# Exploring a nanobody interface with ribosomal protein bL12

The target is large ribosomal subunit protein bL12 from Blochmanniella pennsylvanica.

Target sequence: MSLTKEQILDAISNMSVMDIVRLTSMMEEKFGVSTASLTTVEPDTSEAIVEEQTEFNVFLTAIGNNKIPVIKTVRSITGLGLKEAKELVESAPVILKESINKDDAETLKKTLETVGASVEIK

Starting nanobody, numbered sequentially along the chain: QLQLVESGGGLVQPGGSLRLSCEASGFTVSDVGNGWYRQAPGKQRELVAFIFRDGSIKYADSVKGRFTISRDNAKNTVYLQMNSLRPEDTAIYYCAANLFRRSVPYIYWGKGTPVTVSS

Predicted structure:
Amino acid sequence: MSLTKEQILDAISNMSVMDIVRLTSMMEEKFGVSTASLTTVEPDTSEAIVEEQTEFNVFLTAIGNNKIPVIKTVRSITGLGLKEAKELVESAPVILKESINKDDAETLKKTLETVGASVEIK
Amino acid sequence: QLQLVESGGGLVQPGGSLRLSCEASGFTVSDVGNGWYRQAPGKQRELVAFIFRDGSIKYADSVKGRFTISRDNAKNTVYLQMNSLRPEDTAIYYCAANLFRRSVPYIYWGKGTPVTVSS
Repeated sequence: MSLTKEQILDAISNMSVMDIVRLTSMMEEKFGVSTASLTTVEPDTSEAIVEEQTEFNVFLTAIGNNKIPVIKTVRSITGLGLKEAKELVESAPVILKESINKDDAETLKKTLETVGASVEIK
Repeated sequence: QLQLVESGGGLVQPGGSLRLSCEASGFTVSDVGNGWYRQAPGKQRELVAFIFRDGSIKYADSVKGRFTISRDNAKNTVYLQMNSLRPEDTAIYYCAANLFRRSVPYIYWGKGTPVTVSS
């Protein structure tokens, strides 16, 4: 992750309030996240050093007939807010989780299929 | 610092071709999923084509056989080759990147490039 404003705390610390407001406005045209919601910068939640990564991704391919239950399920799976989860689901096909083990991927697939979504594990 | 810049849209006659380009900054296109979406007036945004990190591809049924998504990792660019264009392909086409921050997914959208297919 070598990119976003969220990891440029030092650079943002040096910016004026007006510069930050302008940057936030530009980003909010495309995101539902504002700089204010990022003020609680979370510590790096690094995986335990013994965790053996898996190479499975969960791909939401279709939302089916019941958009709202799919959105609620995606909120639970991803931890996203309602607006962000709605935007993600409406952007299907989309990757919901990456680099998880097969058992977890199959559990998420089953959960999403229960609410009518179509899911692919890759 | 993230940026997606679309280009290549415009007016074209039915049966014509266009190639859309989406140049990315702030991330590497091969590290993420990327897609092209479109939105016609009065309609919801829909997927056109999506390319996964591993290079596998999904197309909307309405464009299969006519559109091809690809990427050029050296130029950090994703392309959409659109052939045999029809009036119903008229829309604003958006490049998007499926990004993750601390394992939380989000979609970063380009500004969009209009495509009009008309006589």

All structures and effects on binding are computed predictions, not measurements.

## 1. Arg102→Gly

What happens when the binder's Arg102, in CDR3, loses its side chain?

Prediction: The variant scores level with the starting design, which remains the reference (the best design so far). Neither residue holds a steady contact with the target. The binder shifts, exchanging some contacts elsewhere without net benefit.

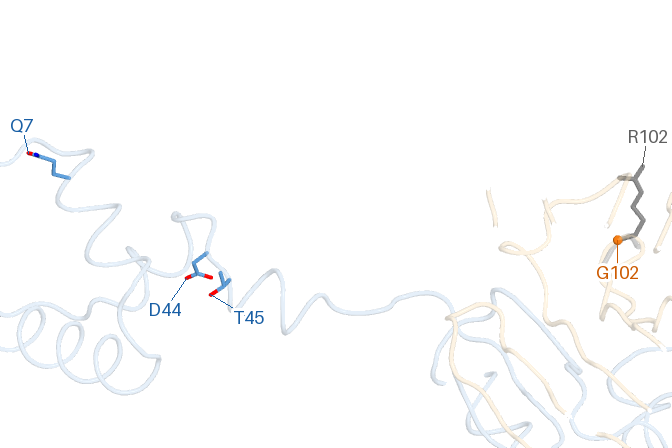
Arg102→Gly, with the old side chain gray, the new residue orange and target Gln7, Asp44 and Thr45 blue. In every panel, a dashed line is a polar contact in that particular model; the text follows the consensus of the predictions, so the two can differ.

## 2. Ile107→Trp

How does tryptophan fare at CDR3 position 107?

Prediction: It underperforms in silico and is dropped. Ile107 rests against target Leu88, Ser91 and Val94, whereas the variant cannot be placed reliably on the target. The indole may be too bulky for this patch, but there are no dependable new contacts to confirm that.

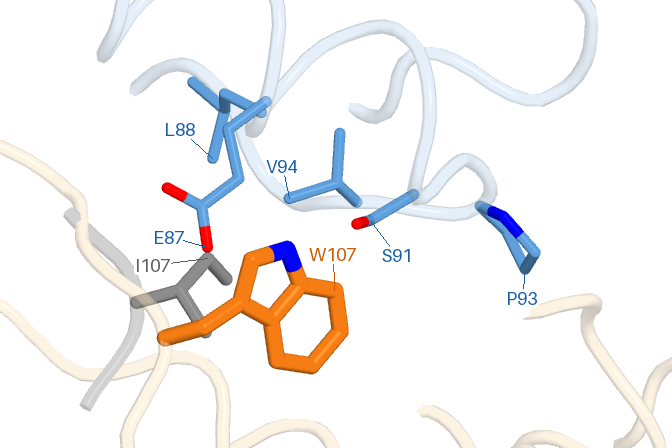
Ile107→Trp, with target Glu87, Leu88, Ser91, Pro93 and Val94.

## 3. Asn98→Gln + Arg102→Ser

What follows from pairing a longer amide with a small polar residue in CDR3?

Prediction: Predicted binding is unchanged, and neither change is kept. Gln98 preserves the hydrogen bond to the backbone of target Ile95 and also reaches Val94, while Ser102, like arginine, finds no lasting partner. The binder repositions, and its gains and losses elsewhere may cancel.

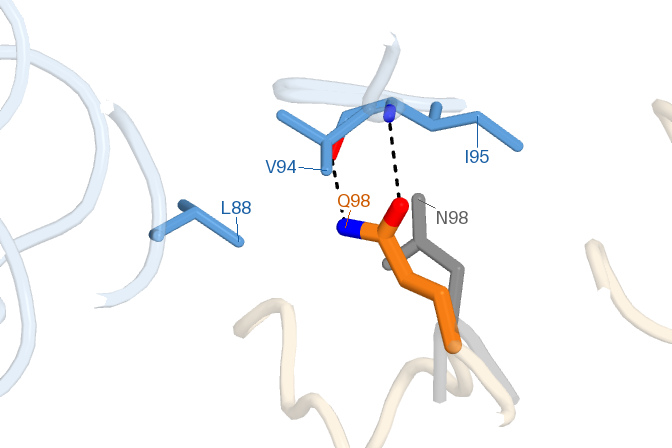
Asn98→Gln, with target Leu88, Val94 and Ile95.

## 4. Arg53→Lys

Does it matter which positive side chain occupies CDR2 position 53?

Prediction: Lysine scores above arginine, and this variant becomes the reference. Both form a salt bridge with target Glu98, so the contacts do not explain the difference.

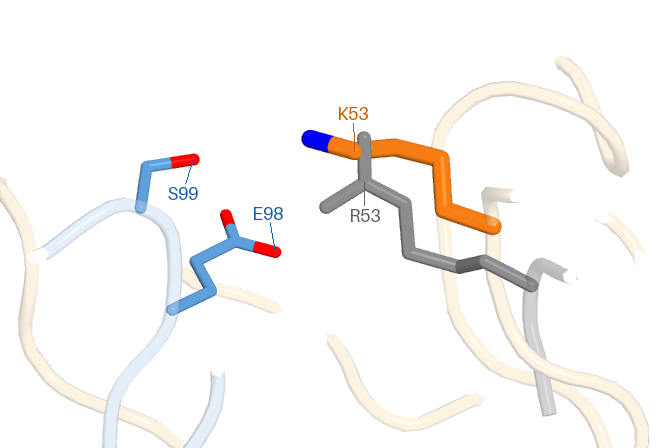
Arg53→Lys, with target Glu98 and Ser99.

## 5. Gly33→Asp

What does a short acidic side chain do in CDR1?

Prediction: The change is expected to enhance affinity and is carried forward. Gly33 only grazes target Ile95, whereas Asp33 lies against target Phe59. No salt bridge appears, so filling space may matter more than charge.

Nearby, binder Phe50 moves from target Phe59 and Ile95 to Pro93, binder Phe52 leaves Ile95, and binder Tyr37 regains its starting contacts with target Ser91. This rearrangement could also contribute.

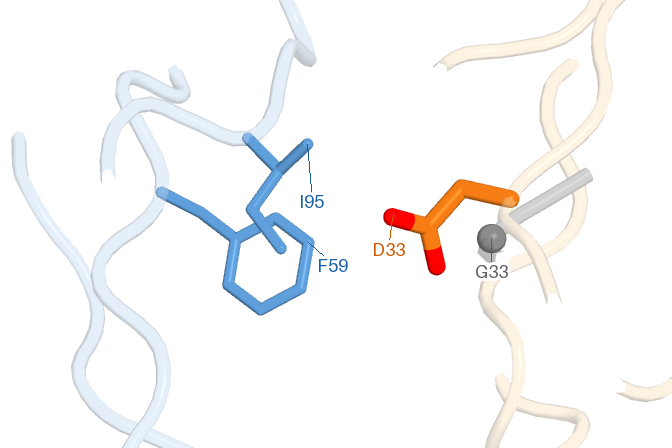
Gly33→Asp, with target Phe59 and Ile95.

## 6. Phe100→Ile

How does a branched side chain compare with a ring at CDR3 position 100?

Prediction: The two score about the same, so Phe100 stays. The ring spans target Ile95, Leu96, Lys97 and Glu98, and isoleucine retains all but Leu96. Binder Lys53 recovers its salt bridge to Glu98, and binder Asn98 gains a hydrogen bond to the backbone of target Pro93. A smaller hydrophobic group seems sufficient along this strand.

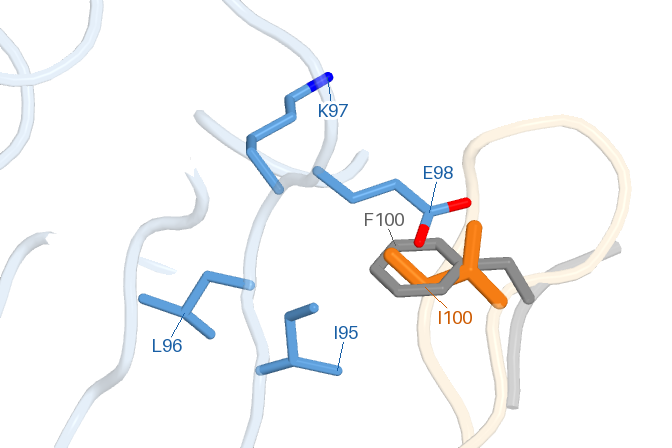
Phe100→Ile, with target Ile95, Leu96, Lys97 and Glu98.

## 7. Ser56→Trp

What is the effect of a large aromatic residue at CDR2 position 56?

Prediction: Predicted binding is reduced, and serine is retained. Ser56 hydrogen-bonds to target Lys122, while tryptophan merely brushes Lys122 and Glu120. Despite new contacts elsewhere, binder Asp33 loses target Phe59 and binder Phe52 loses Lys122. A small hydroxyl probably suits this charged patch better than a bulky ring.

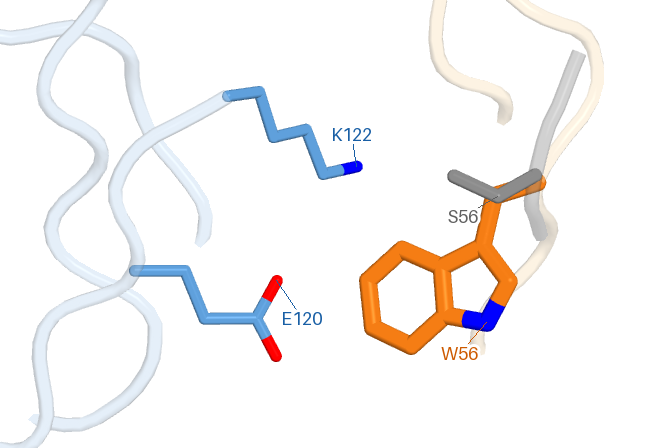
Ser56→Trp, with target Glu120 and Lys122.

## 8. Val104→Thr

What if a hydroxyl replaces a methyl group at CDR3 position 104?

Prediction: Computed binding is essentially unchanged, and the reference stands. Both residues sit against target Leu80. Their similar branched shapes probably preserve the fit despite the added polarity.

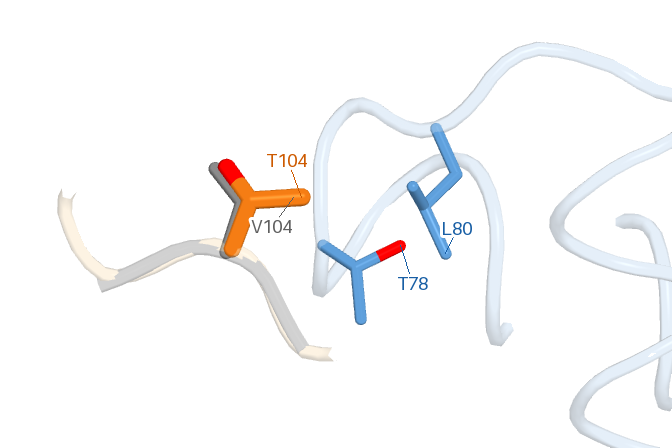
Val104→Thr, with target Thr78 and Leu80.

## 9. Phe50→Ile

How does the design respond to isoleucine at CDR2 position 50?

Prediction: It outperforms the reference in silico and replaces it. Phe50 rests on target Pro93, which isoleucine hardly reaches. Binder Asp33 also loses target Phe59, and binder Phe52 and Ser56 lose target Lys122. These losses leave the improvement unexplained.

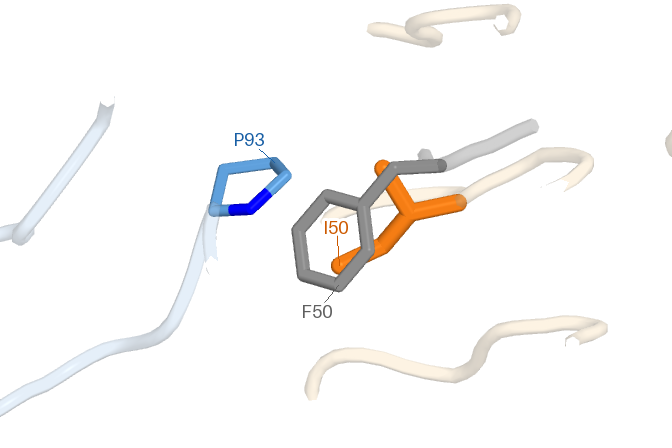
Phe50→Ile, with target Pro93.

## 10. Lys53→Arg

With Asp33 and Ile50 in the binder, what does restoring Arg53 do?

Prediction: The variant scores level with the reference, so lysine stays. Lys53 has no stable partner in this background, while arginine forms a salt bridge with target Glu98 and touches Ile95. Binder Asn98 gains contacts with target Val94 and Ile95, but binder Phe52 loses target Phe59. An added salt bridge need not improve predicted binding.

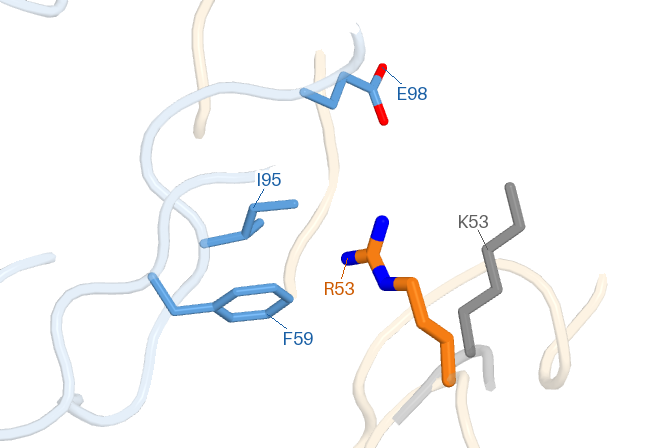
Lys53→Arg, with target Phe59, Ile95 and Glu98.

## 11. Ile107→Leu

Does moving the side chain's branch point matter at CDR3 position 107?

Prediction: Predicted binding is slightly improved, and Leu107 is carried forward. It keeps target Leu88 and Val94 and trades Ser91 for Glu87. Binder Asn98 also regains its hydrogen bond to the backbone of target Ile95. Leucine may fit a little better between helix and strand, with no extra bulk.

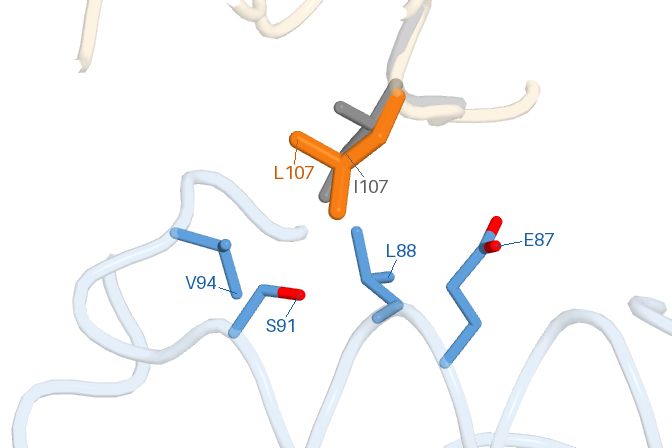
Ile107→Leu, with target Glu87, Leu88, Ser91 and Val94.

## 12. Ile50→Phe + Lys53→Arg

What happens when both CDR2 positions return to their starting residues?

Prediction: The variant scores far above the reference and takes its place. Phe50 contacts target Pro93, as Ile50 does in this background, and Arg53 makes a salt bridge to target Glu98 that Lys53 lacks. Binder Asp33 regains target Phe59, and binder Phe52 and Ser56 regain target Lys122. Meanwhile, binder Phe52 leaves Pro93 and binder Trp109 loses its packing against target Glu87.

Neither change can take the credit alone. Earlier, each original residue scores below its replacement or level with it, so their value appears to depend on each other or on the surrounding sequence, which now includes Leu107.

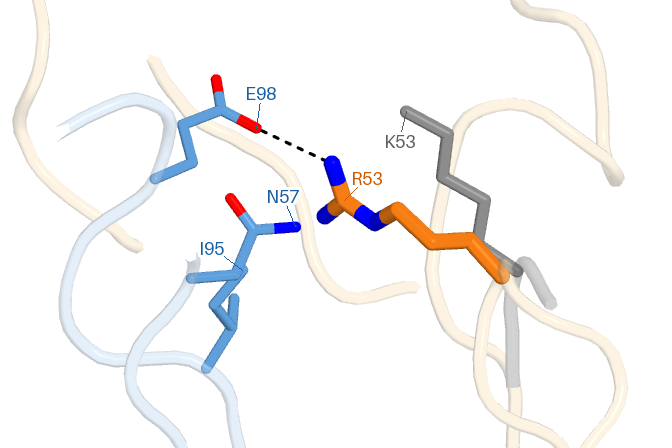
Lys53→Arg, with target Asn57, Ile95 and Glu98.

## 13. Phe52→Tyr

What does adding a hydroxyl to the ring at CDR2 position 52 do?

Prediction: Expected affinity is about the same, and Phe52 is retained. Both rings lie against target Phe59 and Lys122. Tyrosine adds a hydrogen bond to target Glu120, but binder Lys58 loses its salt bridge to that residue, so one polar interaction may simply replace another.

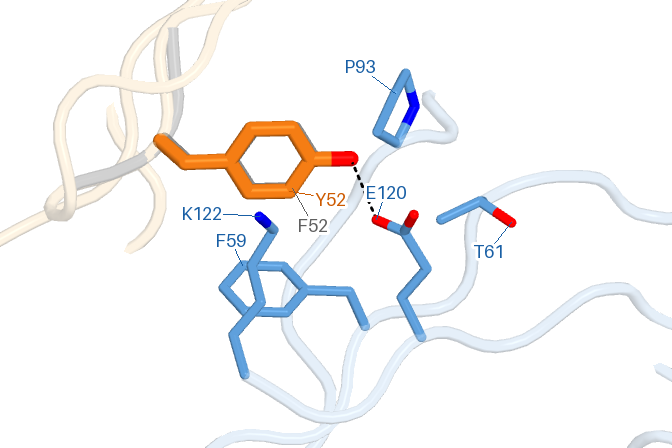
Phe52→Tyr, with target Phe59, Thr61, Pro93, Glu120 and Lys122.

## 14. Phe52→Asn

How does a small amide fare at the same position?

Prediction: It scores far below the reference and is discarded. Asparagine scarcely reaches target Phe59 and Lys122, the ring's two partners. Binder Phe50 picks up Phe59, but binder Asp33, Leu47 and Lys58 lose their respective interactions with target Phe59, Pro93 and Glu120. Since tyrosine is tolerated, a large ring probably supports this whole region.

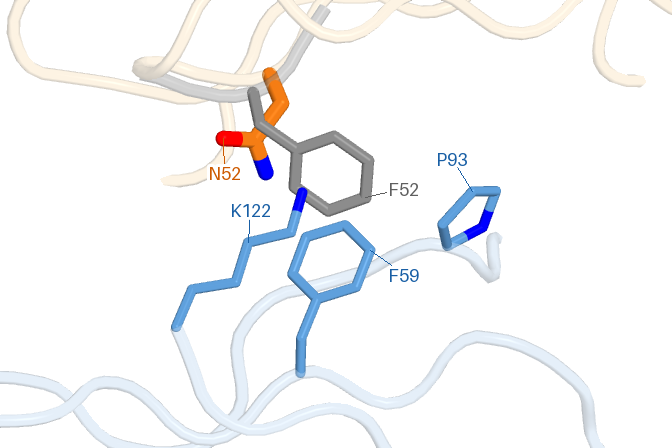
Phe52→Asn, with target Phe59, Pro93 and Lys122.

## The best design

Variant 12 is the best overall, scoring far above the start with a confidently predicted interface. Because positions 50 and 53 revert, its net changes are just Gly33→Asp + Ile107→Leu.

Final sequence: QLQLVESGGGLVQPGGSLRLSCEASGFTVSDVDNGWYRQAPGKQRELVAFIFRDGSIKYADSVKGRFTISRDNAKNTVYLQMNSLRPEDTAIYYCAANLFRRSVPYLYWGKGTPVTVSS

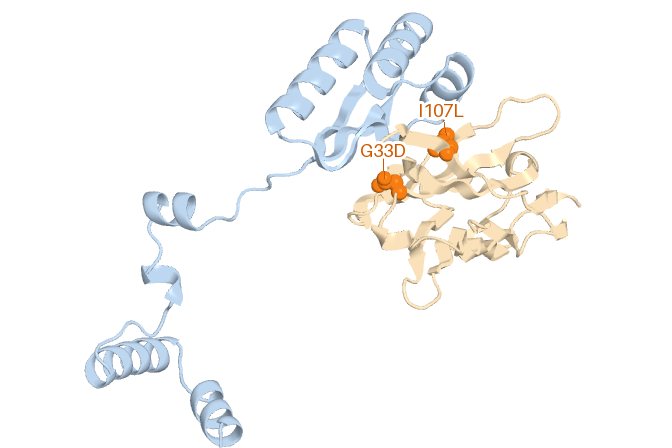
The final complex, with the target pale blue, the binder pale orange and side chains that differ from the start as orange spheres.

## What this target wants from a binder

Around target Phe59 and Lys122, the predictions favor an aromatic ring at binder position 52, aspartate over glycine at 33, and a small hydrogen-bonding residue at 56. The best design also places Phe50 on target Pro93 and Arg53 opposite target Glu98, although the preferences at these two positions vary with context.

In CDR3, the predictions favor a medium aliphatic residue at 107 against target Leu88 and Val94, with leucine slightly ahead. They accept either amide at 98 for bonding to the target backbone, phenylalanine or isoleucine at 100, and valine or threonine at 104. Position 102 appears to contribute little.

Other modelled contacts are untested by substitution. Binder Asp54 and Lys58 pair with target Lys122 and Glu120, and binder Pro105 sits against target Thr78, Leu88 and Leu96. Framework Tyr37, Leu47 and Trp109 meet target Ser91, Pro93 and Glu87, respectively.

The predictions argue against tryptophan at binder positions 56 or 107 and, most strongly, against exchanging the ring at 52 for a small polar side chain such as asparagine.